# Design review of a minibinder against an LprI domain protein

The target is a lysozyme inhibitor LprI N-terminal domain-containing protein from Methyloceanibacter methanicus, possibly a single domain of the full protein.

Target sequence: MLIVAWLLSLSVLSANADPEDGPDRLEAANKVIKKKSEELRTRCLENPDIYLPSDAPDYLQGELYERFCWCYGVNSARMGMAELIRKGADGVKSVRTADRYAHAKCYQQAVELGKQQ

Its site is almost entirely helical and mixes hydrophobic side chains with charged ones, many of them basic. A 66-residue minibinder lies against it.

Starting design: MTQKEIFAILVLSIFSRQGKLTDDEAEKIKNADKALEKNPSPKVRKKVKKFFKKNYPDLEDIVDKL

In silico complex, binder last:
Amino acid sequence: MLIVAWLLSLSVLSANADPEDGPDRLEAANKVIKKKSEELRTRCLENPDIYLPSDAPDYLQGELYERFCWCYGVNSARMGMAELIRKGADGVKSVRTADRYAHAKCYQQAVELGKQQ
Amino acid sequence: MTQKEIFAILVLSIFSRQGKLTDDEAEKIKNADKALEKNPSPKVRKKVKKFFKKNYPDLEDIVDKL
């Protein structure tokens, strides 16, 4: 009797395990972040007049600009998702703050990389 | 997925597709989430889903999971 009850308990626990506690949930979250980062990256690549500051160095173009947009997309999506998960409703406005931070960080890195060439 | 996670995905999707989120949009989205958290009745849920479907029709598949 106890062995059967124990096995049934394990089945129920396994079937009722909250997905947020396992590696499948981390994988699902990463897929969402990847897709949203690609959307932001594409928008960045298509709109340099929006994403480059007016005082940007002339060398911020071509491959260096593409690297900037890759950095920006992944960091904005990752930090935006983290803020939304952590804060819920109060994180909605923080998505914009995360985006501005990702942009500034990735822009600075691209500027510095271009100086080393 | 939890209600909180579905909402997070929805908000991030709105932002990533538009590249921006106005103060008015952000406030309305925040209020919709809080309304559903405060009263998760079928009536409030239907009203919140209607808001998102009207304003972000291209995200209906995510909204349907709310």
């Amino acid at each position: 009797m106890l062995i059967v009850a124990w096995l049934l308990s394990l089945s129920v626990l396994s079937a009722n395990a909250d997905p947020e506690d396992g590696p499948d949930r981390l994988e699902a979250a990463n897929k969402v972040i990847k897709k949203k980062s690609e959307e932001l990256r594409t928008r960045c690549l298509e709109n340099p007049d929006i994403y480059l500051p007016s005082d940007a160095p002339d060398y911020l173009q071509g491959e260096l600009y593409e690297r900037f947009c890759w950095c920006y997309g992944v960091n904005s999506a990752r930090m935006g998702m983290a803020e939304l998960i952590r804060k819920g409703a109060d994180g909605v406005k923080s998505v914009r703050t995360a985006d501005r931070y990702a942009h500034a960080k990735c822009y600075q890195q691209a500027v510095e990389l271009g100086k080393q060439q | 997925m939890t209600q909180k996670e579905i909402f997070a995905i929805l908000v991030l999707s709105i932002f990533s597709r538009q590249g921006k989120l106005t103060d008015d949009e952000a406030e309305k989205i925040k209020n919709a989430d809080k309304a559903l958290e405060k009263n998760p009745s079928p009536k409030v849920r239907k009203k919140v889903k209607k808001f998102f479907k009207k304003n972000y029709p291209d995200l209906e598949d995510i909204v349907d999971k709310l």

The binder's first helix runs past target residues I85, L84, M81, V32, K36, L40 and V95. A loop and the second helix then meet the target's R96, K93, V92, D90 and A89. All structures and binding outcomes here come from computation, not measurement.

Each mutant is made from the working design, the best one so far, and compared with it. Mutations always refer to binder residues.

1. L21A, A26S and K30I together make predicted binding much weaker. In the starting design, loop residue L21 rests against target R96 and hydrogen-bonds to it through the backbone, while A26 and K30 touch target K93 and A89, respectively. The mutant cannot be placed reliably on the target. Shortening L21 may remove support from the loop, but its effect cannot be separated from the others.

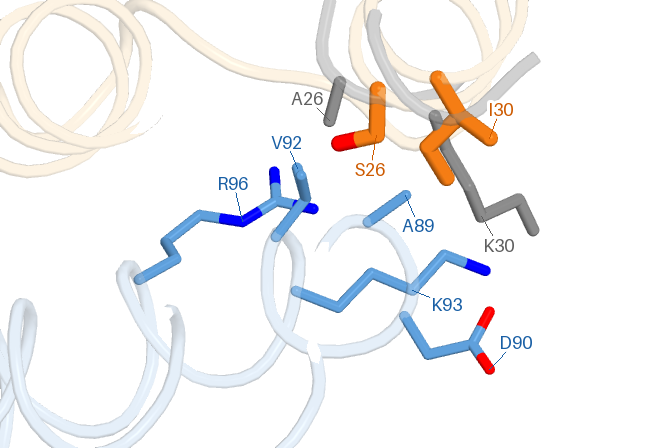
K30I and A26S are shown near target A89, D90, V92, K93 and R96, with old side chains gray, new ones orange and target residues blue. Throughout, dashed lines are the polar contacts of just the one model drawn; a bond that most other predictions lack is treated as absent in the text.

2. With S13T, S16Q and I29L, the binder is far less likely to bind, by the model. The original serines hydrogen-bond to the target, S13 to K36 and S16 to E39, and I29 sits against target V92. No dependable complex emerges for the mutant. Larger side chains may fit poorly where the serines approach the target helix, though the altered branching at position 29 could also matter.

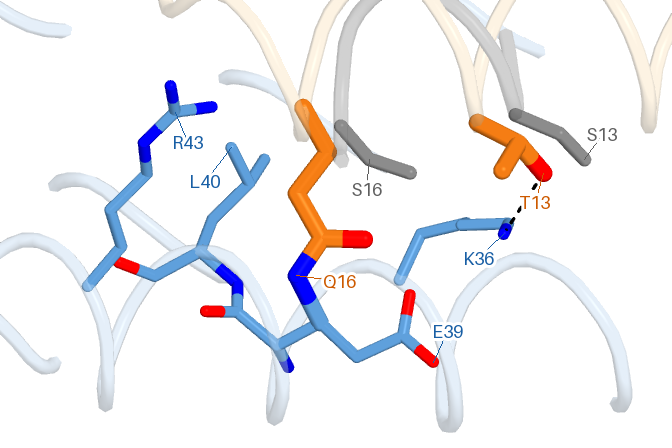
S16Q and S13T appear beside target K36, E39, L40 and R43.

3. A8K, S16G and Q18E are predicted to diminish binding sharply. Beforehand, A8 nestles against target L84 and I85, S16 meets target K36, E39 and L40, and Q18 only grazes target R43. The new contacts are uncertain. Plausible costs are a long, charged lysine facing hydrophobic residues and a glycine that both removes the serine hydroxyl and loosens the helix.

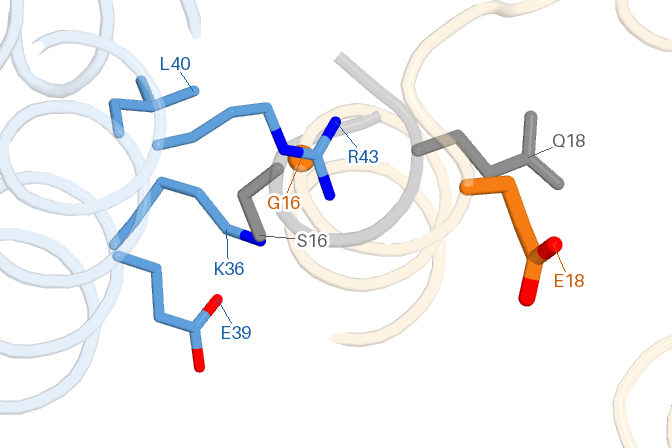
S16G and Q18E are drawn with target K36, E39, L40 and R43.

4. The mutant carrying Q18W, E27Y and K30V is predicted to bind much more weakly. It gives up the acid that pairs E27 with target K93 and puts a bulky ring at position 18, which had little contact. The model finds no convincing arrangement for it. Any benefit from removing K30's positive charge near target K93 appears to be outweighed.

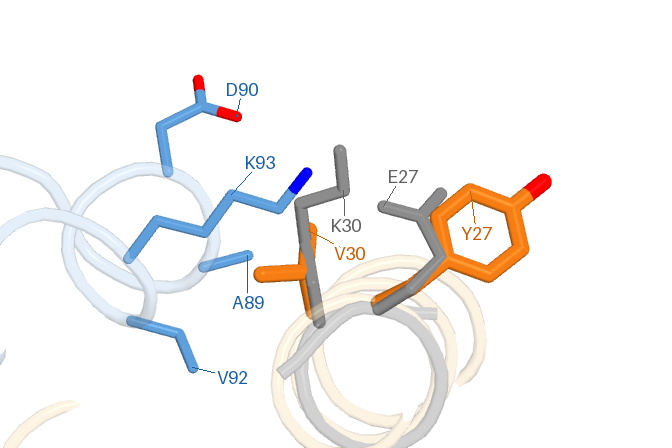
K30V and E27Y are shown near target A89, D90, V92 and K93, with the mutant overlaid on the earlier design's pose.

5. K30E alone makes predicted binding stronger. The lysine touches target A89 but holds a positive charge close to target K93. Glutamate keeps the A89 contact and adds one with target V92, while binder E5 slips away from target I85. Relief of charge repulsion is a likely explanation, although no salt bridge from E30 is seen in this structure. K30E enters the working design.

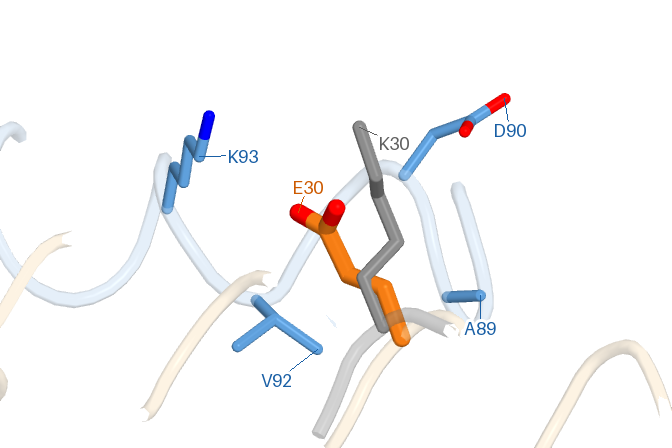
K30E is shown among target A89, D90, V92 and K93.

6. K4R, R17K and D33Q are predicted to boost binding. K4 has no stable contact in the working design, whereas R4 hydrogen-bonds to the backbone of target I85 and R86 and lies against I85 and G88. Position 17 keeps its backbone hydrogen bond to target R43, position 33 stays on target A89, and binder A8 loses touch with target I85. Arginine suits exposed carbonyls at the end of a helix, but the gain belongs to the set, and all three mutations are carried forward.

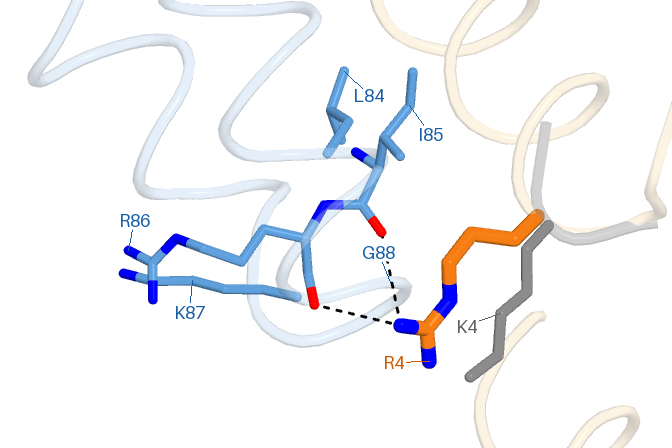
K4R is drawn beside target L84, I85, R86, K87 and G88.

7. F15H, E27D and Q33A leave predicted binding about the same. Histidine meets the same target residues as phenylalanine, L40, V95 and D99, suggesting that another flat ring can serve here. D27 forms a salt bridge with target K93, where E27 no longer has a lasting contact, and A33 still reaches target A89. With no net gain, the mutant is set aside.

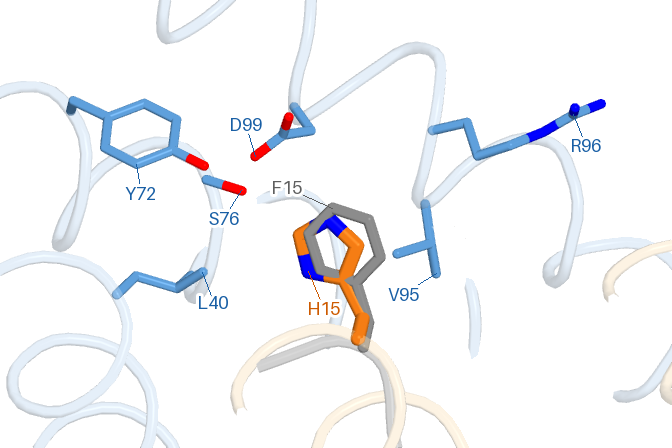
F15H appears with target L40, Y72, S76, V95, R96 and D99.

8. The combination of R4G, I9P and K34D is computed to be strongly unfavorable. It removes the arginine that bonds to the target backbone, the isoleucine on target V32 and the lysine paired with target D90. The mutant's position is unresolved, so the causes are inferred: glycine and proline could destabilize the first helix, and D34 could repel its position's former acidic partner.

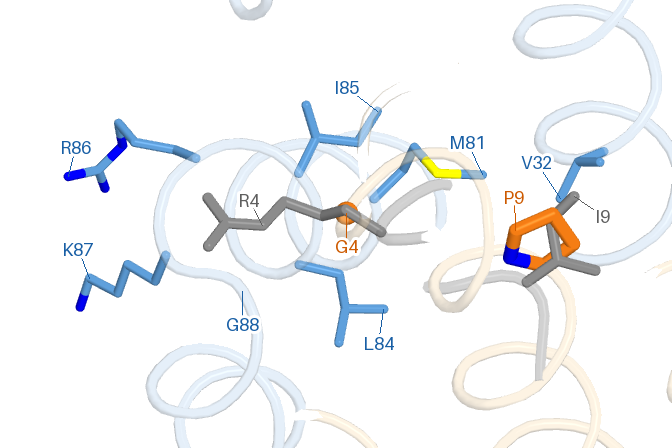
R4G and I9P are shown with target V32, M81 and L84 through G88.

9. Predicted binding is far weaker with A8I, D23F and E37R. In the working design, A8 touches target L84, D23 forms a salt bridge with target R96, and E37 just brushes target A89. No reliable binding mode is found afterward. Isoleucine may crowd the space that alanine occupies, and phenylalanine cannot replace the charge pairing of D23.

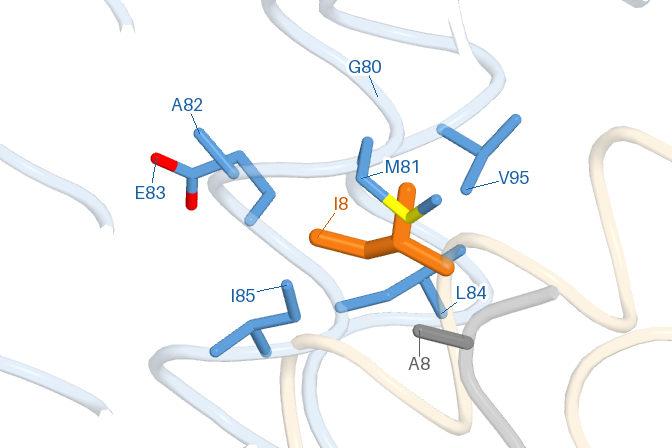
A8I is drawn near target G80 through I85 and V95, with the mutant superimposed on the earlier design's pose.

10. R4L has little effect on predicted binding. Leucine gives up the hydrogen bonds to the target backbone and the contact with target G88 but stays against target I85, which binder E5 and A8 now also touch. Those hydrogen bonds therefore seem dispensable, perhaps because nonpolar packing compensates. The working design keeps R4.

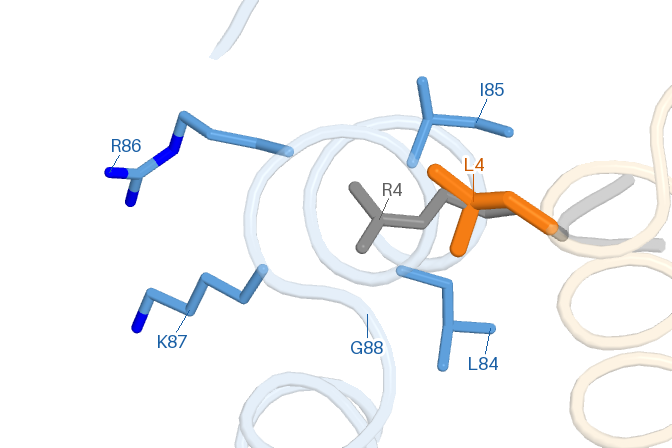
R4L appears next to target L84, I85, R86, K87 and G88.

11. R4M, L21W and A26K make the binder much less likely to bind, by the model. The original residues contact the target around I85, R96 and K93, respectively, and the replacements cannot be located with confidence. Since position 4 accepts leucine, suspicion falls more on the other two. Tryptophan may be too large for the loop, and lysine brings positive charge toward a basic patch.

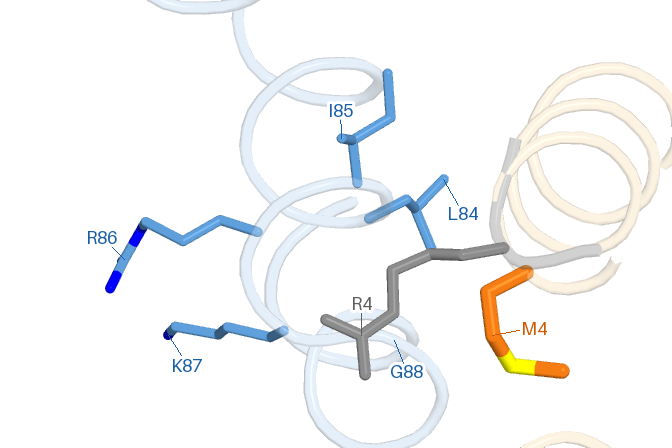
R4M is shown by target L84 through G88, with the mutant placed in the earlier design's pose.

12. L21F, A26S and E37F greatly diminish predicted binding. F21 retains leucine's interactions with target R96 and also reaches target V92 and V95. S26 loses alanine's contact with target K93 and only skims the surface, while F37 finds no consistent partner. These contacts do not readily explain so large a drop, and they show that extra packing at one position need not improve a design.

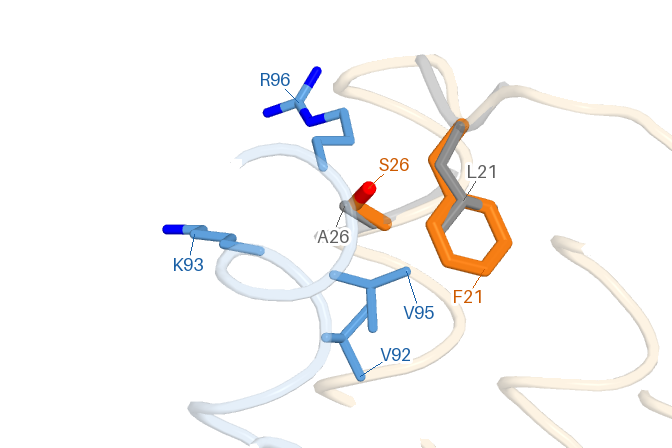
L21F and A26S are drawn with target V92, K93, V95 and R96.

13. Q33M is computed to be roughly neutral. Glutamine touches target A89, and methionine extends that contact to target G88 and V92. Together with the alanine in mutant 7, this suggests a permissive position where covering more nonpolar surface earns little. Q33 stays.

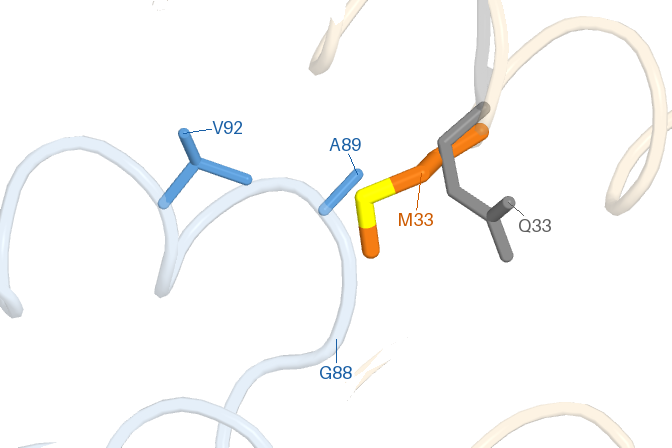
Q33M is shown against target G88, A89 and V92.

14. With I9M, A26V and E30M, predicted binding is essentially unchanged. M9 takes over the contact with target V32, V26 reaches target V92 and R96 as well as K93, and M30 lies on target V92 and K93 just as E30 does in the working design. Position 30 may thus not require an acid, although the other mutations could mask a cost. None is retained.

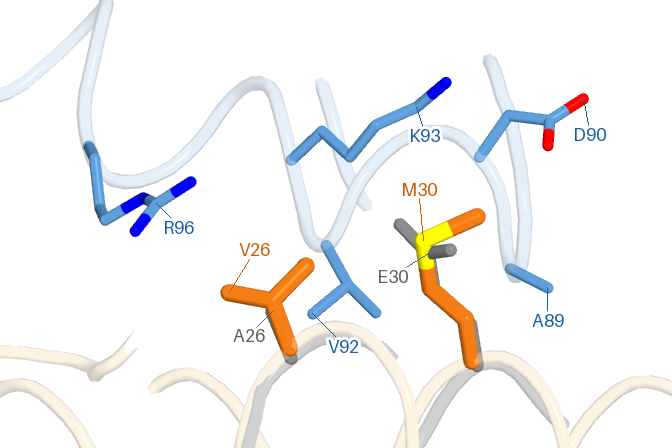
E30M and A26V appear near target A89, D90, V92, K93 and R96.

15. The Q18H, L21D and E37N mutant is predicted to bind far more weakly. D21 preserves the loop's interactions with target R96, while positions 18 and 37 lose their marginal contacts. Along the first helix, S13 loses its hydrogen bond to target K36, and F15 trades target L40 for V92. Replacing a hydrophobic loop residue with a charge may shift how that helix sits, though L21D is not tested alone.

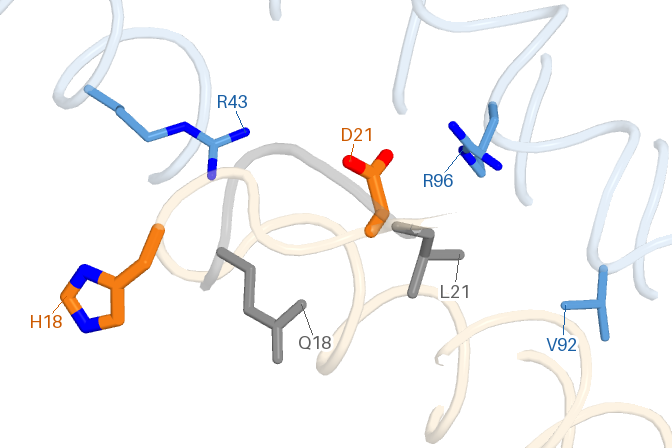
L21D and Q18H are shown with target R43, V92 and R96.

16. F7M, L10I and S41T give a mutant that is predicted to bind more tightly. F7 lies against target G88, A89 and V92 in the working design, yet none of the new side chains holds a steady target contact. Elsewhere, binder E5 and A8 regain target I85 and E30 forms a salt bridge with target K93, while K34 loses its bridge to target D90. The benefit may be indirect, through a small resettling of the helices. All three mutations join the working design.

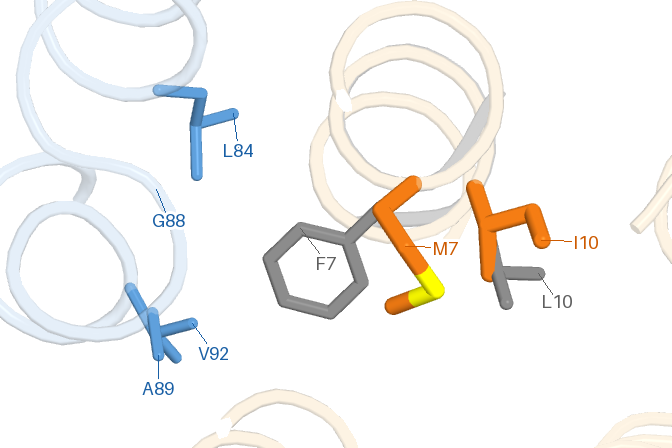
F7M and L10I are drawn with target L84, G88, A89 and V92.

17. F15L by itself is computed to be highly unfavorable. Leucine still touches target L40 and D99 but no longer reaches V95. Neighboring binder residues adjust: V11 picks up target V95, while A8 loses target I85 and S16 loses target K36. Given that histidine is tolerated in mutant 7, the reach and flat shape of a ring seem to matter more here than hydrophobicity alone.

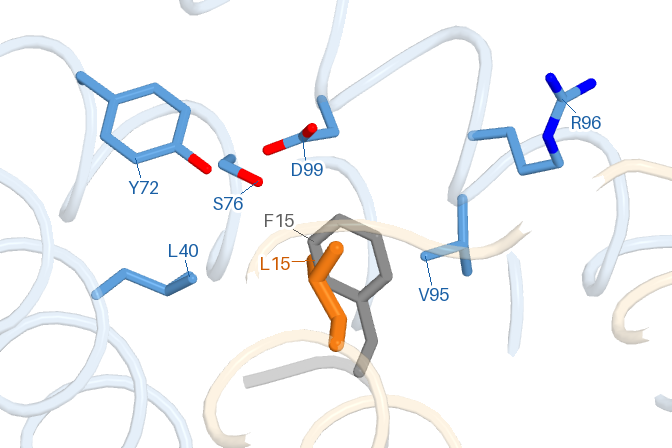
F15L is shown among target L40, Y72, S76, V95, R96 and D99.

18. A8N, S13N and E37L leave predicted binding much weaker. In the working design, A8 fits against target L84 and I85, S13 hydrogen-bonds to target K36, and E37 now hydrogen-bonds to the backbone of target A89. The mutant yields no trustworthy complex. Asparagine may be too large or polar at position 8, and leucine cannot supply the side-chain hydrogen bond at position 37.

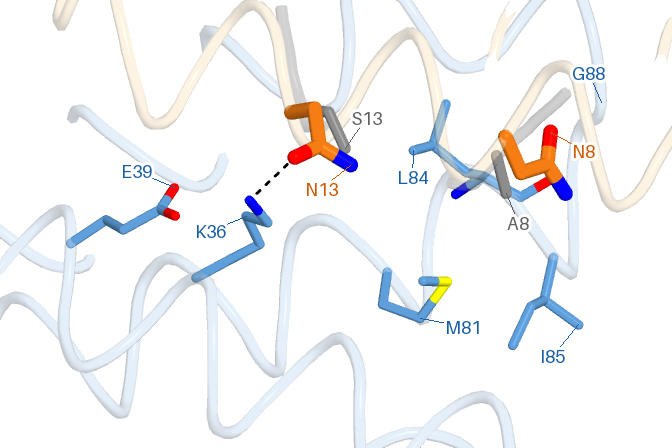
A8N and S13N appear with target K36, E39, M81, L84, I85 and G88.

The best design overall is mutant 16, which carries K4R, F7M, L10I, R17K, K30E, D33Q and S41T. Its predicted binding is much stronger than that of the starting design, and its interface is modelled with confidence.

Final design: MTQREIMAIIVLSIFSKQGKLTDDEAEKIENAQKALEKNPTPKVRKKVKKFFKKNYPDLEDIVDKL

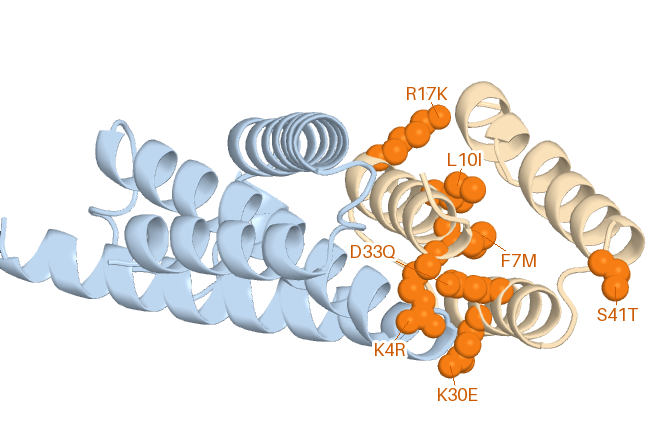
The whole final complex is shown with the target pale blue, the binder pale orange and side chains that differ from the start as orange spheres.

On the binder's first helix, the predictions favor a ring at position 15, facing target L40, V95 and D99. This preference has the most direct support, since leucine alone causes a large predicted loss. Hydrophobic I9, V11 and L12 cover target V32, L84, V92 and M81, although positions 11 and 12 are untested. Small residues appear preferable at 8, 13 and 16, with alanine against target L84 and I85 and serines bonding to target K36 and E39. That evidence comes only from combined mutations.

In the loop and second helix, the predictions favor keeping L21 and an acidic residue at 23 beside target R96, again on evidence from combined mutations. Glutamate is preferred to lysine at position 30, near target K93. Position 4 accepts arginine or leucine, position 33 accepts several side chains, and M7, I10 and T41 are favored as a group.

The changes to avoid, by these predictions, are positive charge facing target K93 and R96, loss of the ring at position 15 and, more tentatively, glycine or proline in the first helix, larger residues at 8 and 13, and replacement of L21.